Supplementary Note: Sequential Edits to a 65-Residue Minibinder Against a Streptomycetaceae 3-Hydroxyacyl-ACP Dehydratase

The target was a 3-hydroxyacyl-ACP dehydratase from Streptomycetaceae, a member of an enzyme family that removes water from acyl chains during fatty acid synthesis. The sequence used may be one domain of the protein.

Target sequence: MSAVTLLPGARILRADAEGIKTEVLVPPTAPVFAGHYPGFPIMPGVFALDAVHRAVLRHAEEVDGVRTEQREISSVRFASPVFPGDVLSVECVITRGEGARVVRAVCRTGRGKTATLRLRYEDAR

Starting binder sequence: SEEEKKKNFFIALVVSDPPGELHSVKGPGLEKLREEAIKLAFEMGENPELAKKVRETYKKIKEKQ

This is the structural model for those sequences.
Amino acid sequence: MSAVTLLPGARILRADAEGIKTEVLVPPTAPVFAGHYPGFPIMPGVFALDAVHRAVLRHAEEVDGVRTEQREISSVRFASPVFPGDVLSVECVITRGEGARVVRAVCRTGRGKTATLRLRYEDAR
Amino acid sequence: SEEEKKKNFFIALVVSDPPGELHSVKGPGLEKLREEAIKLAFEMGENPELAKKVRETYKKIKEKQ
């Protein structure tokens, strides 16, 4: 797991055969927000992808005992901004078969849906 | 090139704000590029001139596409 992220320490709310749900606090302050954007802080979209990616890796390890590798990001859509201090929830529906994981992910805050992502992974073992 | 498309995708994730839609990317190296994009996001927060340059670069990339 990469050490560098804005959103470390997400809490697993559910992990089972069908998927995973996590929550993480978006820091109320962080240097990243000065660059995105001066005077109007919004979480850069890469951190939603990072949160989804970490959730998928945790699901693969916790539920199936395997390592997995991201092979495709087929869709990323941002519906609304994520602000400092928000609680970001990530819910992934994961379909597994023949060494692959097809992921449909939704990110939410207290204001509703913020992003949807579709990804594909290939298991290492 | 496919490598340029992957790099531009991750630059868009660092620079673009909602609402927005990004085209797909696939192949090896996505996790490494994600890590590099995260590092760039932190560097931009520490360096306003870098942040401005990256946004200008992204505008040029969009104009060519």

The binding site combined a helix (target G45 to H53), an edge strand (Q70 to F78), the N-terminal segment around V4, and the loop around H36 and Y37. Much of it was nonpolar, notably V46, F47, L49, I73 and F78, with charge at D50, R54 and R77. In the starting model, binder helix 1 set F9, F10 and L13 against the nonpolar patch. Binder residues G20, L22, V25 and G27 paired with the target strand through backbone hydrogen bonds. Helix 2 laid L30, E31, R34, I38, A41 and F42 along the target helix and its surroundings.

All structures and binding outcomes here were computed from predicted interfaces; none has been measured. Each candidate was compared with the reference, meaning the best design up to that point, which was at first the starting binder.

Candidate 1. The edits were V to I at position 14 and F to M at position 42. V14 made a backbone hydrogen bond to target H36, while F42 lay against target V4, T5, L6, V32 and F47. The candidate scored below the reference. I14 kept its hydrogen bond and reached target V46, but M42 lost V4 and V32, and binder R34 lost its salt bridge with target D50. The flexible methionine may have filled the pocket less well than the aromatic ring.

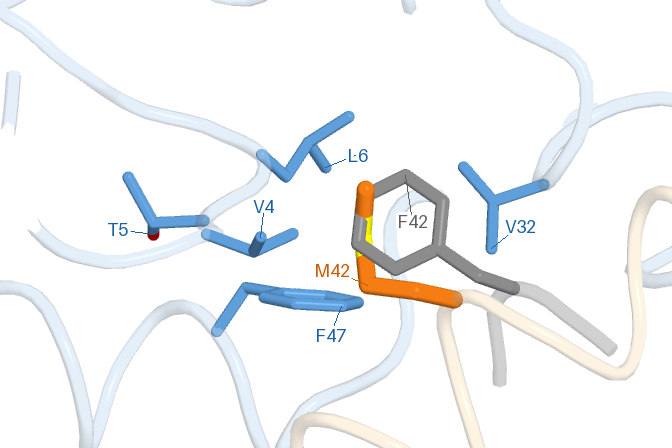
Binder F to M at position 42, with the old side chain gray, the new one orange, and target V4, T5, L6, V32 and F47 blue. Here and below, any dashes link polar atoms that lie close in one sampled model; only those that persist from model to model count as bonds in the text.

Candidate 2. This one combined E to R at position 35 with F to V at position 42. E35 sat near target S2 with little contact, and F42 held its five-residue pocket. A plain predicted loss followed. R35 came only marginally near target A3, and V42 retained V4 alone. Valine is much smaller than phenylalanine, which probably left the pocket underfilled, though the arginine's share is unknown.

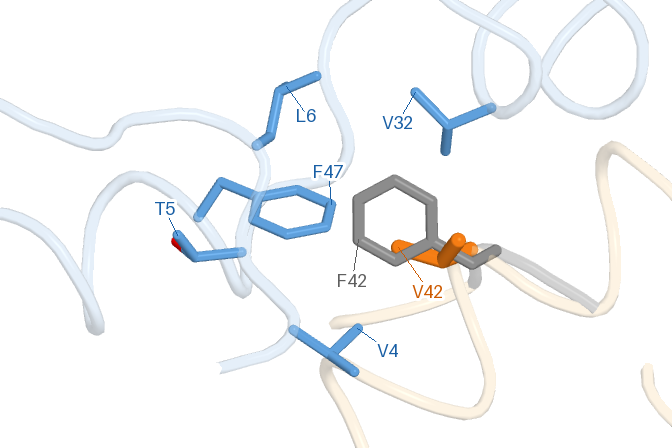
Binder F to V at position 42, near target V4, T5, L6, V32 and F47.

Candidate 3. F to M at position 9 was paired with G to I at position 45. F9 rested on target I73; the binder's G45, on helix 2, lay close to target P31, V32, A34 and G35 without firm contact. The pair was computed to be strongly unfavorable. M9 kept I73 and I45 gained P31 and V32, yet binder D17 lost Y37 and R34 lost D50. Bulk in place of glycine may have disturbed a close approach.

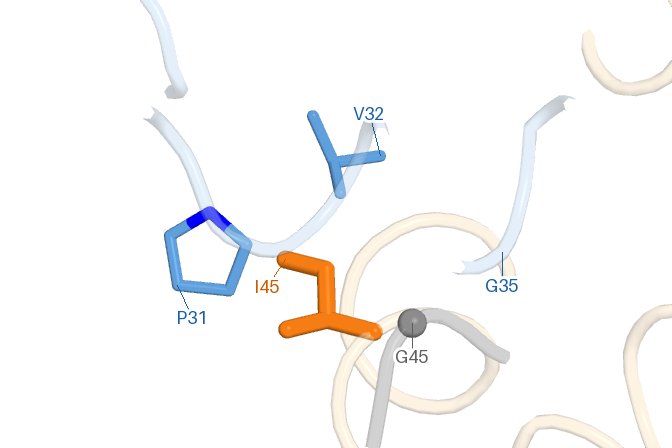
Binder G to I at position 45, near target P31, V32 and G35.

Candidate 4. The edits were L to I at position 13 and E to Q at position 35. L13 paired by backbone with target G45 and V46 and touched G45, V46, L49 and F78; E35 sat loosely near S2. The candidate was predicted to diminish binding. I13 kept every one of those contacts, and Q35 merely drifted toward A3 and V4. Binder F10 lost I73 and R34 lost its contact with D50, but these shifts do not clearly explain the result.

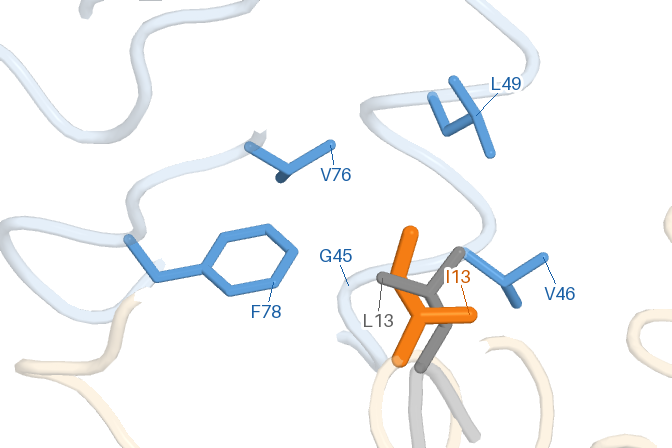
Binder L to I at position 13, near target G45, V46, L49, V76 and F78.

Candidate 5. L to I at position 13 appeared again, now with I to V at position 38. I38 had touched target V46, F47 and D50. The score was level with the reference, which stayed in place. I13 again preserved its contacts, while V38 kept only F47 and binder F10 lost I73. Isoleucine and valine are both nonpolar, so the character of the surface was largely conserved, which may be why little changed.

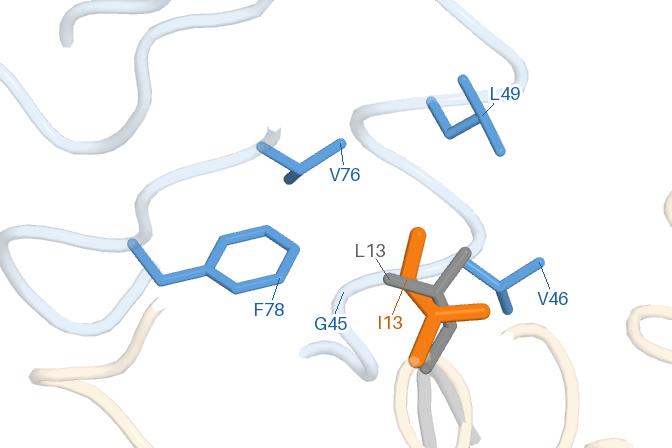
Binder L to I at position 13, in the candidate that also carried the position 38 edit, near target G45, V46, L49, V76 and F78.

Candidate 6. Here P to S at position 19 joined E to V at position 21. P19 made slight contact with target F78 and A79, and E21 formed a salt bridge with target R77. No real change was predicted. S19 had no lasting contact, V21 only grazed V76, and binder P18 lost F78 and S80. Binder S16, however, gained a side-chain hydrogen bond to the backbone of target G45, which may have offset part of the loss.

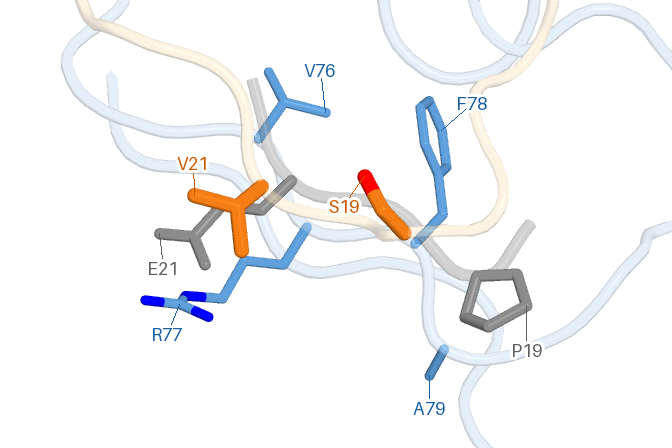
Binder E to V at position 21 and P to S at position 19, near target V76, R77, F78 and A79.

Candidate 7. E to A at position 35 came with A to K at position 51. E35 was loosely placed by S2, and A51 lightly approached target G35. The result fell below the reference. A35 touched nothing lasting; K51 lay against G35, but the neighboring binder R55 lost its side-chain hydrogen bond to the backbone of that same glycine. The lysine may have crowded out the arginine, a trade with no evident benefit.

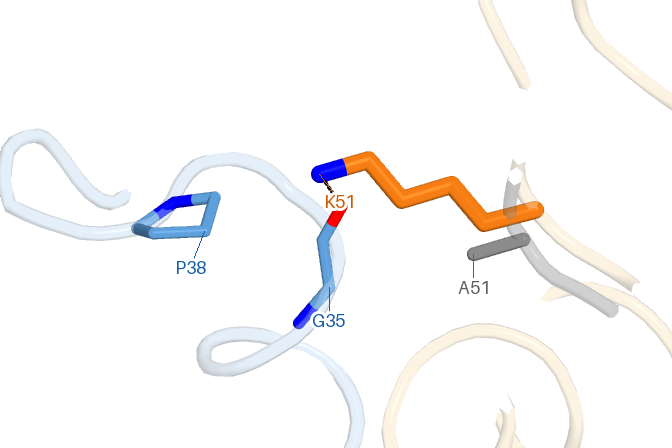
Binder A to K at position 51, near target G35 and P38.

Candidate 8. The edits were V to A at position 14 and I to F at position 38. V14 contributed its backbone hydrogen bond to H36, and I38 touched V46, F47 and D50. A large predicted loss resulted. F38 met the same three residues, but A14 no longer held the hydrogen bond, and binder F10 and L13 both lost target L49. The bulkier phenylalanine may have shifted the neighboring packing; the two edits cannot be separated.

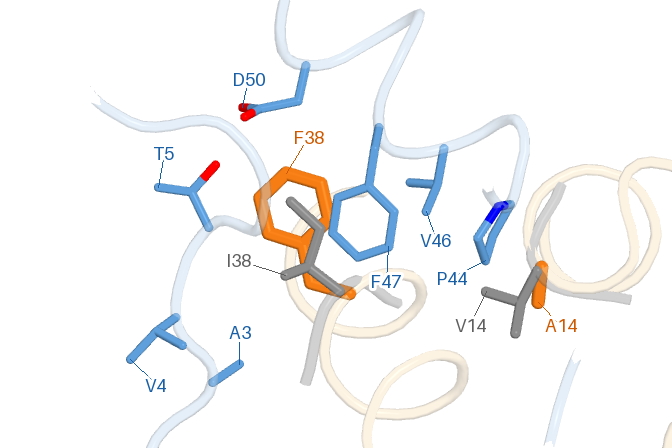
Binder I to F at position 38 and V to A at position 14, near target A3, V4, T5, P44, V46, F47 and D50.

Candidate 9. L to V at position 13 was combined with V to S at position 14. L13 occupied the nonpolar patch at V46, L49 and F78, beside V14 and its backbone bond to H36. The candidate scored below the reference. V13 kept most of its contacts but lost G45, S14 lost the hydrogen bond to H36, and the R34 to D50 salt bridge disappeared. A smaller residue beside a more polar one probably suited this greasy surface less.

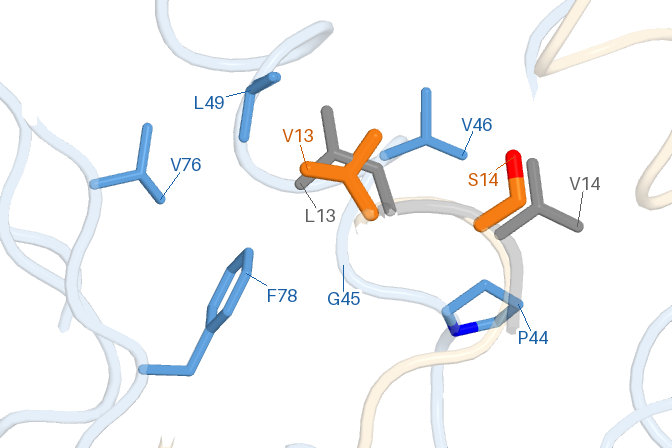
Binder L to V at position 13 and V to S at position 14, near target P44, G45, V46, L49, V76 and F78.

Candidate 10. The edits were V to T at position 15 and E to Y at position 31. V15 made a backbone hydrogen bond to target Y37; E31 touched H53 and Q70, and its side chain hydrogen-bonded to the Q70 backbone. Together they were computed to be unfavorable. T15 kept the backbone bond, but Y31 settled on no target residue. The loss of the glutamate's polar contacts is a plausible cause.

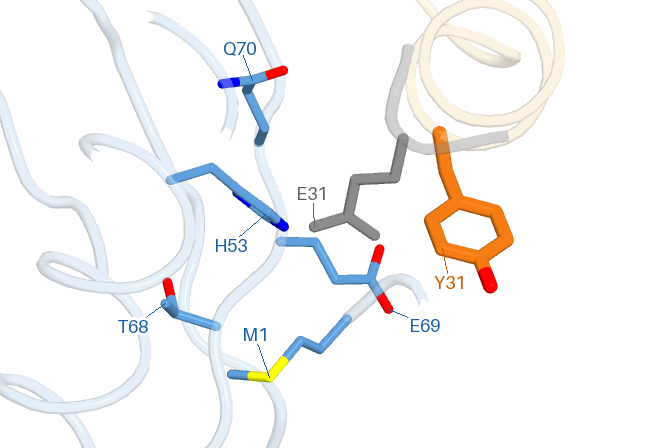
Binder E to Y at position 31, near target M1, H53, T68, E69 and Q70.

Candidate 11. F to Y at position 42 accompanied R to K at position 55. F42 filled the pocket from V4 to F47, and the side chain of R55 hydrogen-bonded to the backbone of target G35. Predicted binding was essentially unchanged. Y42 held V4, V32 and F47, and K55 moved to target Y37 as binder D17 left it. Tyrosine retains an aromatic ring, which may explain why the pocket tolerated it.

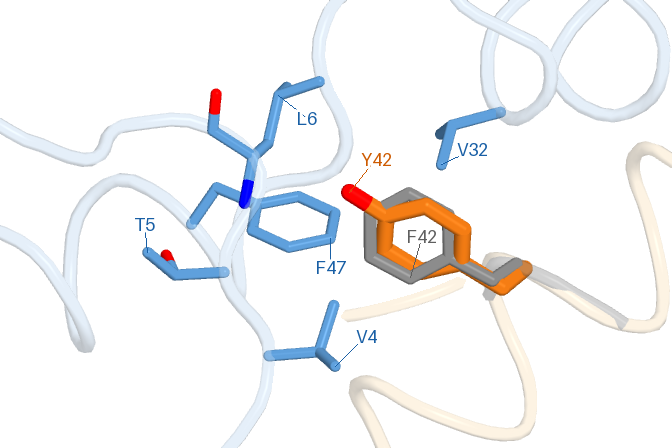
Binder F to Y at position 42, near target V4, T5, L6, V32 and F47.

Candidate 12. This candidate had E to H at position 21 and A to I at position 51. E21 supplied the salt bridge to R77, and A51 lay lightly by G35. It matched the reference, with neither gain nor loss of note. H21 hydrogen-bonded to target S75 and touched R77, while I51 contacted G35 as R55 lost its bond there. New polar contact from histidine may have compensated for the missing salt bridge.

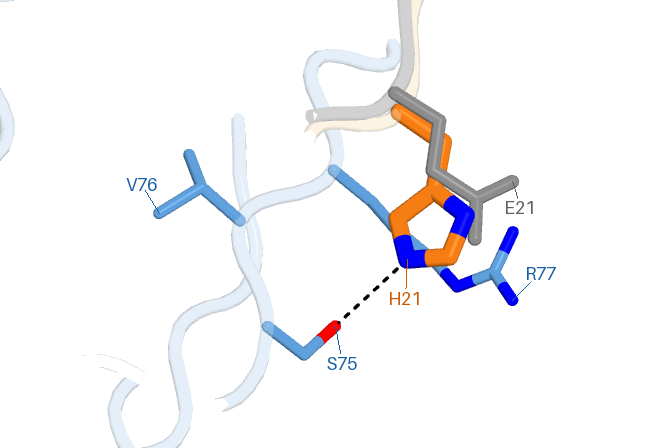
Binder E to H at position 21, near target S75, V76 and R77.

Candidate 13. S to W at position 16 was joined to G to F at position 45. S16 sat loosely by H36 and Y37, and the binder's G45 lay near P31, V32, A34 and G35. The computed score dropped far below the reference. W16 reached F78, and F45 touched V32, G35, H36 and P44, yet binder F42 lost V32. More contacts did not mean a better prediction; a large ring in place of glycine may have forced the surfaces apart.

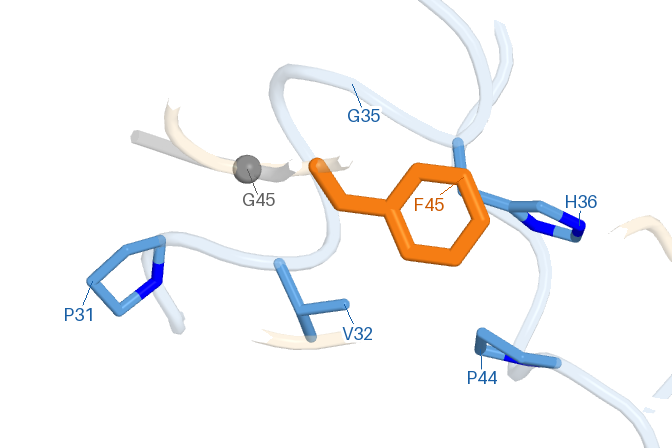
Binder G to F at position 45, near target P31, V32, G35, H36 and P44.

Candidate 14. The edits were E to L at position 31 and F to L at position 42. E31 held H53 and Q70, and F42 its five-residue pocket. A severe predicted loss followed. L31 found no lasting partner, L42 kept only V4 and F47, and binder L13 lost L49. Leucine cannot replace glutamate's hydrogen bond to the Q70 backbone, which probably contributed, but the share of each edit is unresolved.

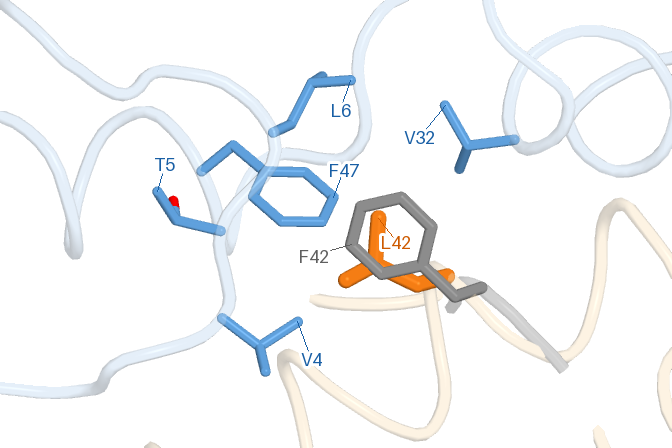
Binder F to L at position 42, in the candidate that also carried the position 31 edit, near target V4, T5, L6, V32 and F47.

Candidate 15. V to I at position 15 was paired with R to L at position 34. V15 offered its backbone bond to Y37; R34 touched L49, D50 and H53, bridged to D50, and lay near the like-charged target R54. The candidate scored above the reference and replaced it, so both edits were carried forward. I15 kept the backbone bond, and L34 still touched L49, D50 and H53. Removing a positive charge near R54 may have outweighed losing the salt bridge.

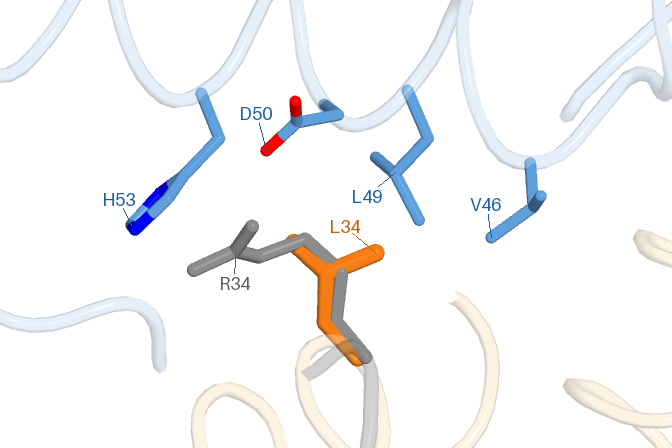
Binder R to L at position 34, near target V46, L49, D50 and H53.

Candidate 16. Working from that new reference, the edits were I to L at position 11 and F to L at position 42. I11 touched no target residue, while F42 still occupied the pocket. Another predicted gain was recorded, and both edits were retained. L42 kept T5, L6 and F47; binder S16 gained hydrogen bonds to H36 and the G45 backbone, and K39 met V4. Binder D17 and P18 lost contacts, so the list gives no clear reason for the gain.

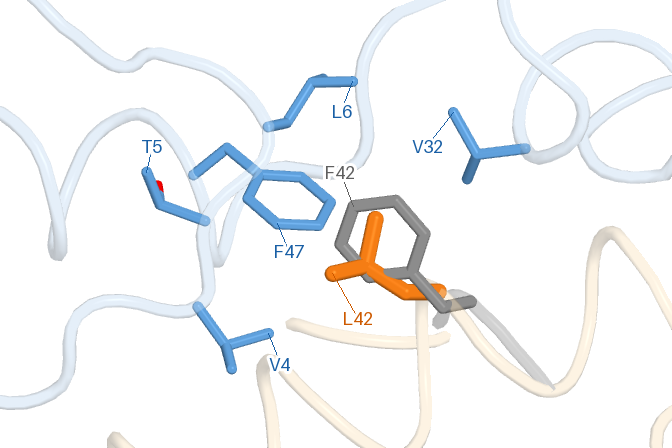
Binder F to L at position 42, in the candidate that also carried the position 11 edit, near target V4, T5, L6, V32 and F47.

Candidate 17. The edits were E to R at position 21 and L to V at position 34. In this reference E21 had no lasting contact, and L34 touched L49 and H53. The pair was predicted to diminish binding greatly. R21 hovered near S75, V76 and R77, and V34 kept L49 but lost H53. Like charges at R21 and target R77, and the shorter valine, are both possible causes.

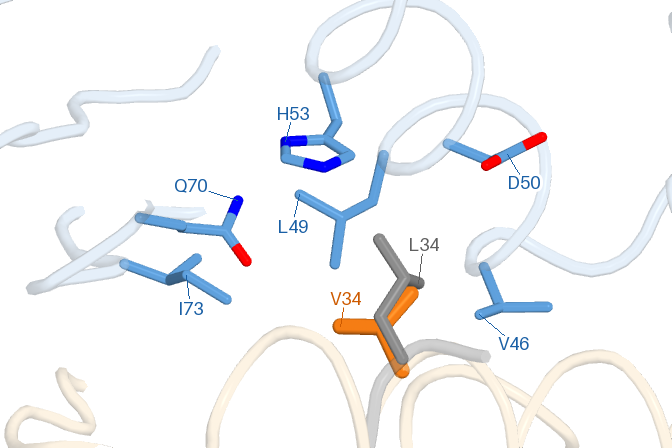
Binder L to V at position 34, near target V46, L49, D50, H53, Q70 and I73.

Candidate 18. D to L at position 17 was combined with G to F at position 20. D17 had no lasting contact in the reference, and G20 only brushed R77. The two were computed to be favorable, and both were carried into a new reference. L17 settled against Y37 and I42; F20 touched F78 and paired with it through the backbone. Nonpolar side chains probably suited these nonpolar neighbors, although the two contributions were not separated.

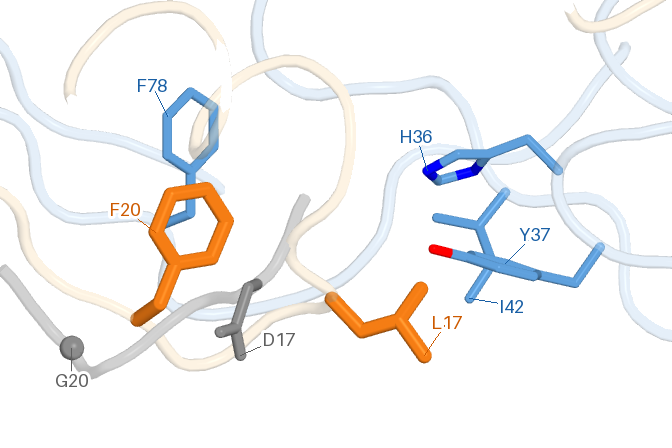
Binder G to F at position 20 and D to L at position 17, near target H36, Y37, I42 and F78.

Candidate 19. The edits were L to H at position 34 and E to A at position 35. L34 touched L49 and H53, and E35 now contacted S2. The outcome was on a par with the reference, which was kept. H34 held L49, D50 and H53 and hydrogen-bonded to D50 and Q70, whereas A35 lost S2. The new polar contacts may have balanced what was lost elsewhere.

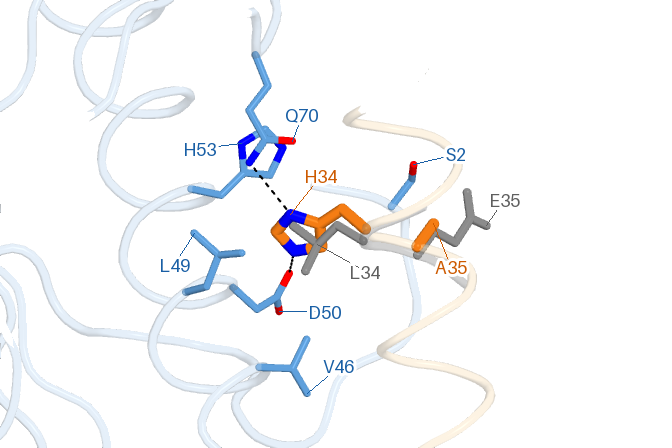
Binder L to H at position 34 and E to A at position 35, near target S2, V46, L49, D50, H53 and Q70.

The best design overall was therefore candidate 18, which carried I11L, V15I, D17L, G20F, R34L and F42L relative to the start. It was predicted to bind far better than the starting binder, through a confidently modelled interface.

Final binder sequence: SEEEKKKNFFLALVISLPPFELHSVKGPGLEKLLEEAIKLALEMGENPELAKKVRETYKKIKEKQ

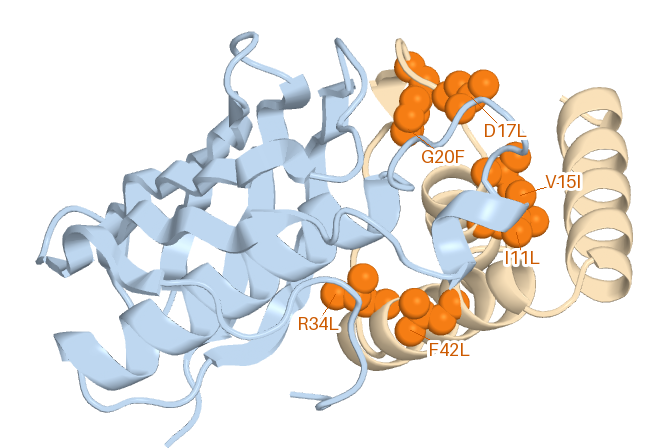
The whole final complex, with the target pale blue, the binder pale orange, and the side chains that differ from the start shown as orange spheres.

For this target, the predictions favored a nonpolar core flanked by backbone pairing. Binder F9, F10 and L13 covered target I73, L49, V46 and F78. At position 13, isoleucine was neutral or worse and valine worse, always alongside another edit, so leucine remained the safest choice. Positions 20, 22, 25 and 27 paired with the target strand and should keep a backbone able to do so.

Position 34 favored leucine, which reached L49 and H53. Histidine was tolerated in its place, while valine appeared in a much poorer pair. Positions 17 and 20 favored nonpolar side chains facing Y37, I42 and F78, on the evidence of one joint change. Position 42 wanted a nonpolar or aromatic residue, but its best choice depended on context: leucine appeared in both a much poorer candidate and an improved one.

Glutamate at position 31 was worth keeping for its contacts with H53 and Q70, since neither tyrosine nor leucine held them. Valine at 14 was also best left alone, as no replacement there accompanied a gain. Position 21 was permissive toward valine and histidine, but arginine near target R77 is a risk. Above all, the predictions warned against bulk at the binder's G45: both large replacements sat in far poorer candidates, even though they added contacts. Because nearly every lesson rests on paired edits, testing these changes singly would be the natural next step.